The starting design was a helical minibinder of 82 residues that lay against a YopX protein domain-containing protein, using its third and fourth helices and the nearby loops.

Target sequence: MGVRRSDYLIIGYDIGYDQYHPDKYDEFEELNEIKEEGKLTYLIDFMNGEYFFVGEIIKCDEEGINGFGTVCLEEHSYEFIDSRMRVKRYIKEKFGMKNVLPRLYLINHFS

Starting binder sequence: MDEVREELIRKFAEVLGIDPDKFEERFDNYSASFDIEDDDDLAAYVARFAAELAKEGGLSEDVARAIGSIVLDFWRELEREQ

Folding the sequences together gives this model.
Amino acid sequence: MGVRRSDYLIIGYDIGYDQYHPDKYDEFEELNEIKEEGKLTYLIDFMNGEYFFVGEIIKCDEEGINGFGTVCLEEHSYEFIDSRMRVKRYIKEKFGMKNVLPRLYLINHFS
Amino acid sequence: MDEVREELIRKFAEVLGIDPDKFEERFDNYSASFDIEDDDDLAAYVARFAAELAKEGGLSEDVARAIGSIVLDFWRELEREQ
């Protein structure tokens, strides 16, 4: 029942908490429940209402149990080209936001 | 699209040390069957092609970073124009 902290490393974009609409709940819930490496997810700050990230998960540590270990990432690596493109395209098609730039985020997510 | 396309081709050809006209010809063949919707897609496809060519010659980490930087810088510019 207490506050949980889960940690995520994603290629993503904060589309803004105001994009959450209860009448689209089924769609939000499906992606919000997905927390697996390589998968597109929503990270919605229901606790504080401060963000709504859309992104692809690089690393995740549900409930802070395992940690990430040592991670060396370079934001400019071409290895993230496809991930950024998929996230950009999804955001454009789903939310109508053009020319967004998904970035590398480390998110301490409280729920 | 045409001005963006030519600039991206020039930059990637320079990184790879390939004649831009030959790079473009090969990219046109590579991309003939792809549905490139906008400049976001274009940048990603040119970068993918550049990476494939680099792999043929033994992709170095310096070349991989240069490819990534070109596309990321381009996408940053698109974001600013909103």

Helix 3 ran along the target helix carrying Y78, M85 and K88, while helix 4 also reached the target loops around H76 and L101. All structures here were predicted, and all outcomes were computed from their interfaces rather than measured. Each variant was made by replacing binder residues in the parent sequence, the best design up to that point.

G68->V, E79->L and Q82->F together impaired predicted binding. In the parent, G68 of helix 4 grazed the target's Y78 and I81, E79 formed a salt bridge with target R103, and terminal Q82 hydrogen-bonded to the target backbone at K98 and N99. The variant could not be placed reliably, so crowding at 68 and lost polar contacts were only possible explanations.

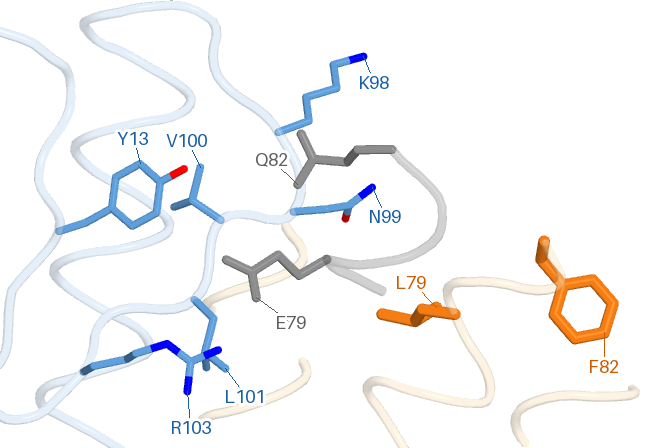
E79->L and Q82->F laid onto the parent's pose, with old side chains gray, new ones orange, and target residues including K98, N99, L101 and R103 blue. Dashes in these pictures mark polar contacts in a single prediction; some don't hold up in repeat predictions, and the text doesn't count them.

The G68->A, W75->A and Q82->N variant lost predicted affinity. W75, on helix 4, had packed against the target's R84, M85, K88 and L101. Alanine could hardly cover the same surface as an indole ring, a plausible cause, although the variant gave no dependable structure to check.

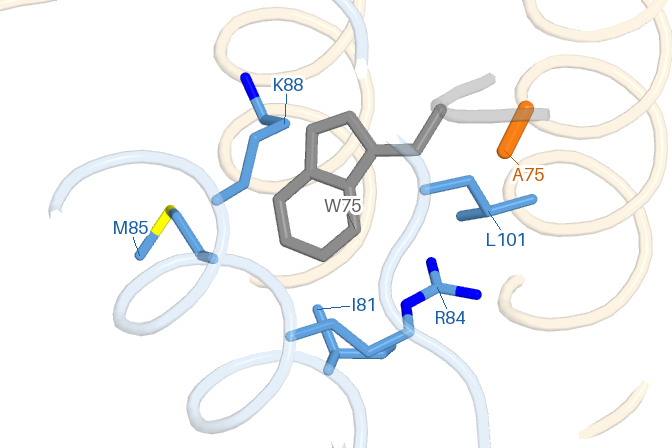
W75->A beside target I81, R84, M85, K88 and L101.

For W75->F with R76->S, modelled binding was lower. R76 had paired with the target's E75, hydrogen-bonded to its H76 and shared its L101 with W75. The new arrangement was uncertain, but shrinking both neighbours probably cost packing as well as a charge pair.

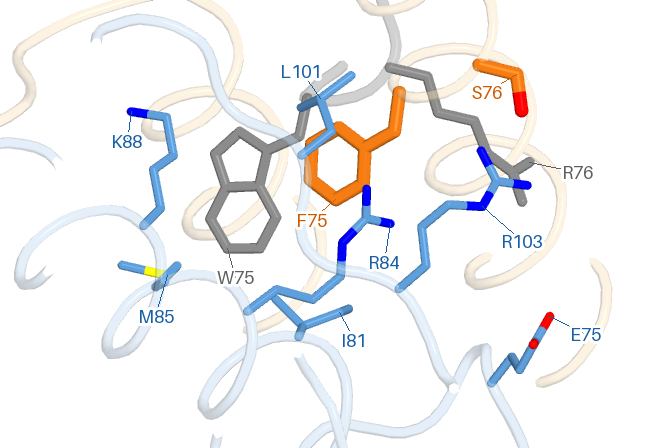
W75->F and R76->S near target E75, R84, K88 and L101.

K55->Y, L78->Q and E79->D read as a probable loss in computed affinity. K55 had only brushed the target's Y78, whereas L78 had rested on target N99, and E79 on target L101 and R103. No clear binding mode emerged; the more polar glutamine and shorter aspartate may have loosened the end of helix 4.

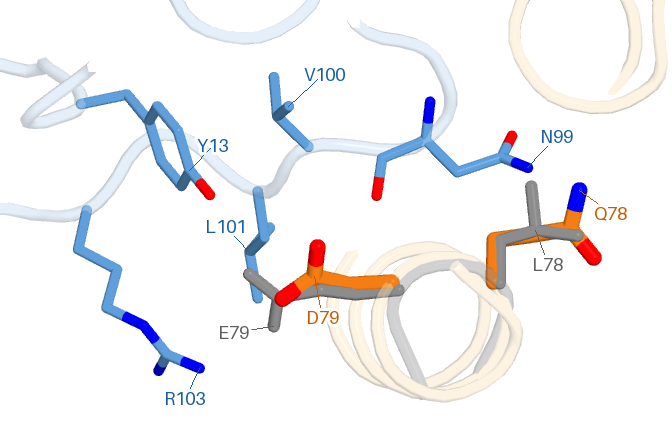
L78->Q and E79->D laid onto the parent's pose, near target N99, L101 and R103.

E37->D with D38->P weakened predicted binding. In the loop before helix 3, E37 had sat near the like-charged target E93, and D38 had formed a salt bridge with target K92. Proline removed that charge and would restrict the backbone, either of which might explain why the variant found no convincing position.

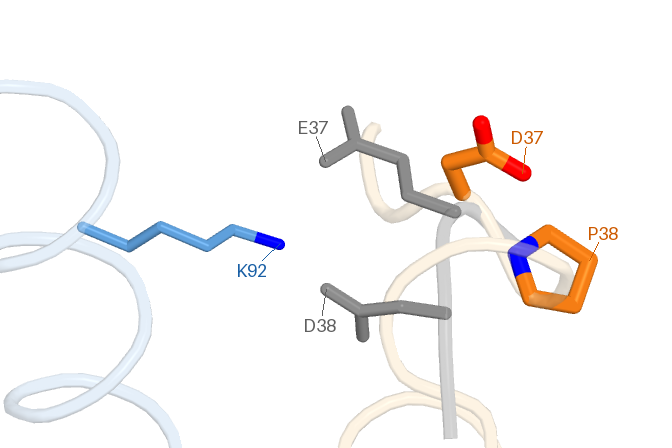
E37->D and D38->P beside target K92.

The D40->T and A51->V variant dropped in modelled affinity. On helix 3, D40 had packed and paired with the target's K88, while A51 had touched its Y78. Threonine could not supply the salt bridge, but the complex was too uncertain to assign blame.

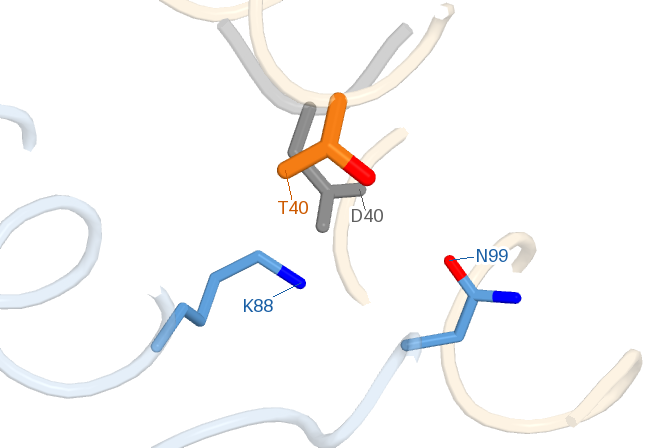
D40->T laid onto the parent's pose, beside target K88 and N99.

For R48->K, L59->F and R76->P, predicted binding was lower. R48 had engaged the target's D82 and M85, L59 its Y78, and R76 its E75, H76 and L101. The new contacts could not be established. Proline within helix 4 was a natural suspect, since it lacks the backbone hydrogen that helices rely on.

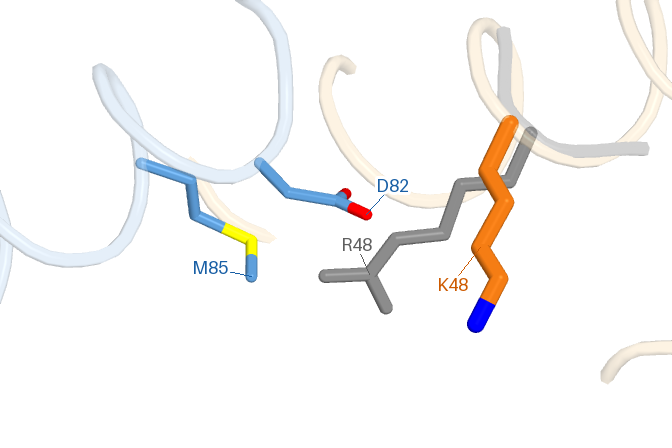
R48->K laid onto the parent's pose, beside target D82 and M85.

E37->D, S69->R and Q82->N amounted to a likely gain in computed affinity, and this variant became the parent sequence. The shorter D37 no longer sat near the target's E93, which may have eased repulsion. N82 kept the hydrogen bonds to the target backbone at K98 and N99 and added another to N99. R69 only skimmed target H76, where S69 had made a backbone hydrogen bond, and W75 slipped off target M85. Both D37 and N82 had appeared in losing combinations, so those losses had said little about them individually.

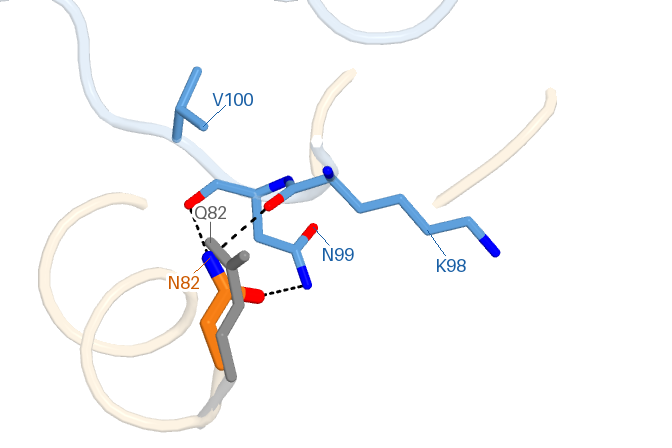
Q82->N beside target K98, N99 and V100.

A44->L, V71->A and E79->D severely impaired predicted binding. The original residues had packed on the target's M85, I81 and L101, respectively. With no trustworthy placement for the variant, crowding at 44 and lost packing along helix 4 remained inferences.

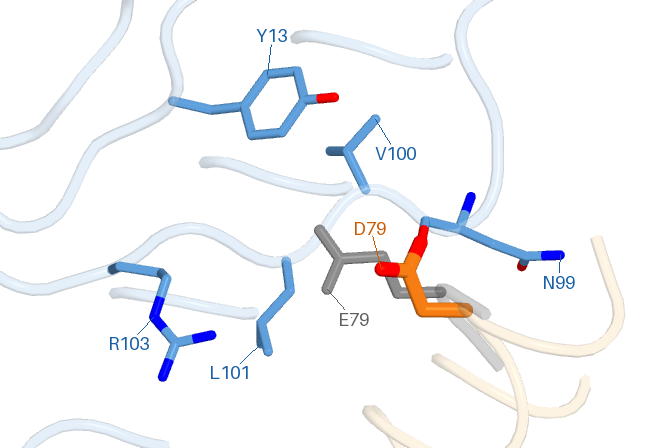
E79->D laid onto the parent's pose, near target N99, L101 and R103.

The D35->F, A44->S and A51->L variant gained predicted affinity and was carried forward. L51 reached the target's I81 as well as Y78, suggesting better hydrophobic coverage. S44 still lay against target M85, and position 35 made no lasting contact before or after. Elsewhere, D37 paired with target K92, and L72 and W75 picked up target R84 and M85, respectively, though D40 stopped packing on target K88.

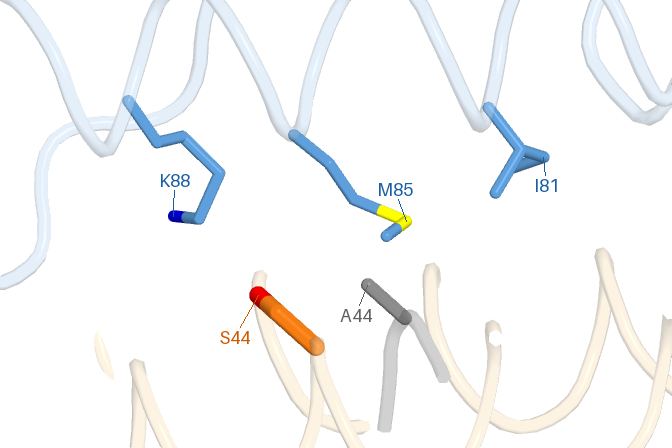
A44->S near target I81, M85 and K88.

For R48->A, A64->V and N82->H, modelled binding was lower. A48 still touched the target's M85 but gave up the salt bridge to its D82, and H82 leaned on target N99 without asparagine's hydrogen bonds. S44 also left target M85. New packing between V64 and target Y78 apparently did not make up for these losses.

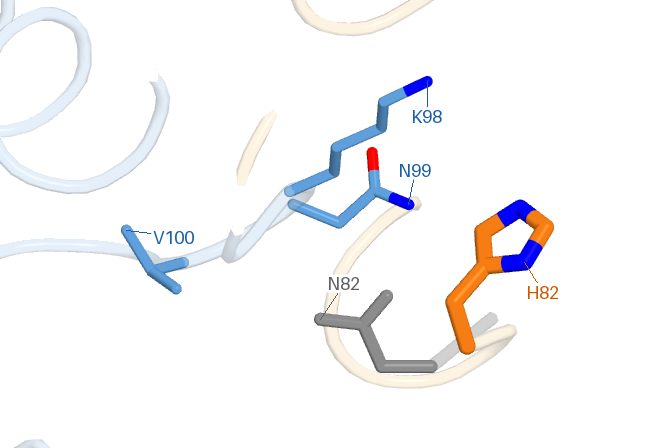
N82->H beside target K98, N99 and V100.

D40->G, L51->N and R65->K came out as a probable large loss in computed affinity. G40 made a backbone hydrogen bond to target N99 but lost the salt bridge to target K88, which paired with D38 and D41 instead. Polar N51 kept target Y78 but not I81, and K65 traded packing on target H76 for a salt bridge with target E74. L72, W75 and R76 each shed packing too, suggesting that new charge pairs could not compensate for a looser fit.

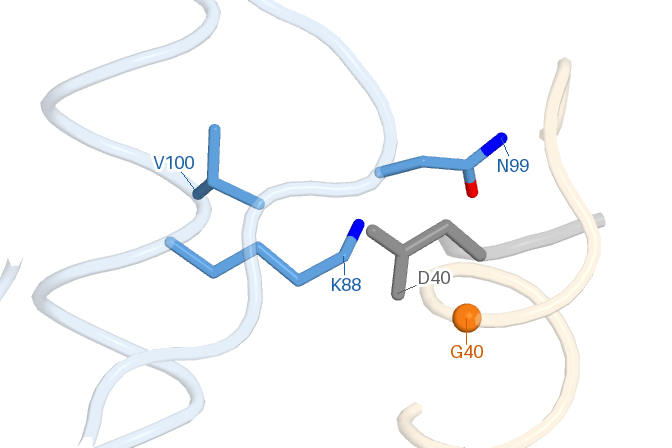
D40->G near target K88, N99 and V100.

R69->S, I70->V and W75->A sharply weakened predicted binding. R69 had by now settled against the target's H76, I70 had no persistent contact, and W75 had spanned target I81, R84, M85, K88 and L101. The variant's position was unresolved, with removal of the tryptophan the likeliest cause.

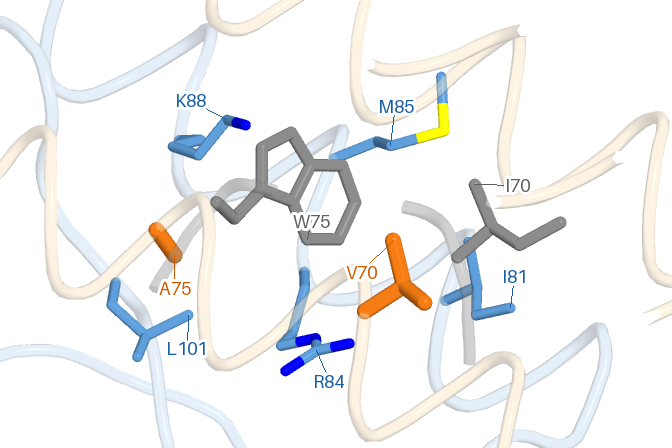
W75->A and I70->V, shown with target I81, R84, M85, K88 and L101.

The L51->V and A64->G variant gained greatly in predicted affinity and became the parent sequence. V51 kept the target's Y78 and released its I81, while position 64 shifted from grazing target H76 to grazing Y78. D40, Y45 and L59 gained packing on target K88, M85 and Y78, respectively, although D41, L72 and W75 lost target K92, R84 and M85. The smaller residues may have let the helices settle differently, but the contacts did not explain the size of the gain. V51 had earlier lost alongside D40->T, so its value may have depended on context.

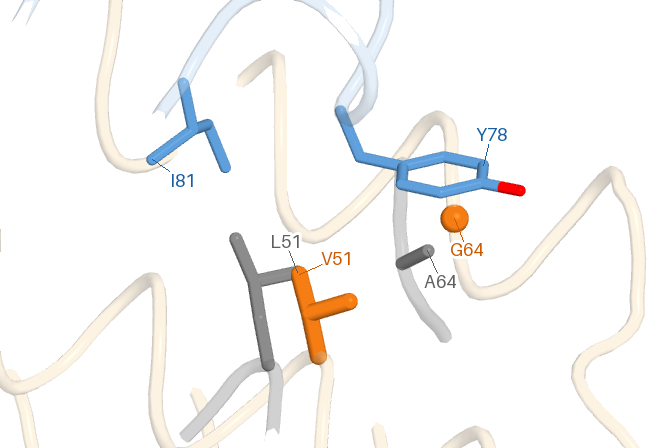
L51->V and A64->G beside target Y78 and I81.

For K11->E with G68->A, modelled binding was much lower. K11, on helix 1, had made no stable target contact, whereas G68 had lightly touched the target's H76 and Y78. No reliable complex resulted. Even a methyl group may have been too much at 68, consistent with the earlier losses involving that glycine, though the charge reversal at 11 could also have contributed.

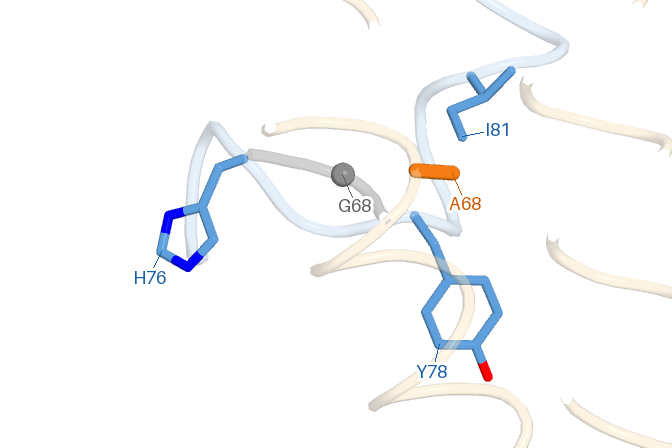
G68->A laid onto the parent's pose, near target H76, Y78 and I81.

D40->Y, S44->Y and W75->E read as a probable steep fall in computed affinity. D40 had held the target's K88 and N99, S44 its M85, and W75 its I81, R84, K88 and L101. The variant could not be positioned with confidence. The tyrosines may have crowded helix 3, and glutamate was presumably a poor substitute for a broad ring, even beside positive target residues.

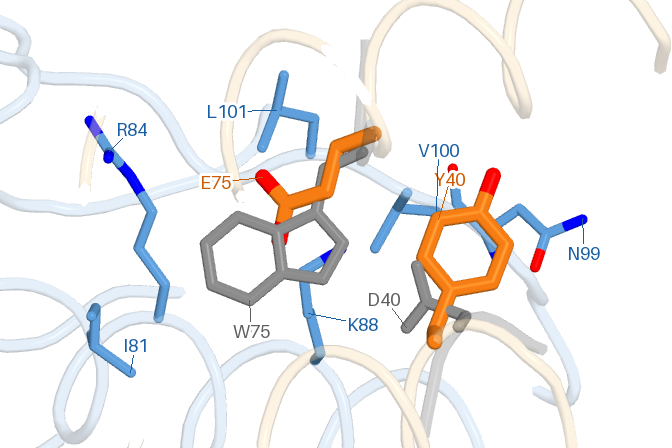
W75->E and D40->Y laid onto the parent's pose, near target R84, K88, N99 and L101.

The best design overall came from the L51->V and A64->G variant and was predicted to bind far better than the start, with a confidently modelled interface. Relative to the start, it carried D35->F, E37->D, A44->S, A51->V, A64->G, S69->R and Q82->N.

Final binder sequence: MDEVREELIRKFAEVLGIDPDKFEERFDNYSASFFIDDDDDLASYVARFAVELAKEGGLSEDVGRAIGRIVLDFWRELEREN

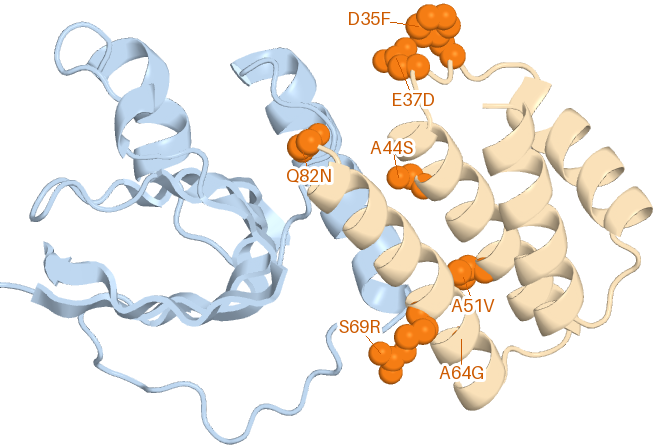
The whole final complex, with the target pale blue, the binder pale orange, and side chains that differ from the start as orange spheres.

Against this target, the predictions favored a hydrophobic centre on the binder: tryptophan at 75 across target I81, R84, K88 and L101, aliphatic V71 and L72 beside it, and V51 and L59 on target Y78. Around it they favored complementary charges, with aspartates at 37, 38, 40 and 41 facing target K88, R89 and K92, and arginines at 48, 65 and 76 facing target D82, E74 and E75. They also favored a small residue at 44, glycines at 64 and 68, glutamate at 79 against target L101, and asparagine at 82 to hydrogen-bond with target K98 and N99. No replacement was tested alone, so each preference was an inference from combinations. The combinations to avoid, by these predictions, were those that replaced W75, added bulk at 68, put a large residue at 44, removed the charge at 40 or 48, shortened E79, or introduced proline at 38 or 76.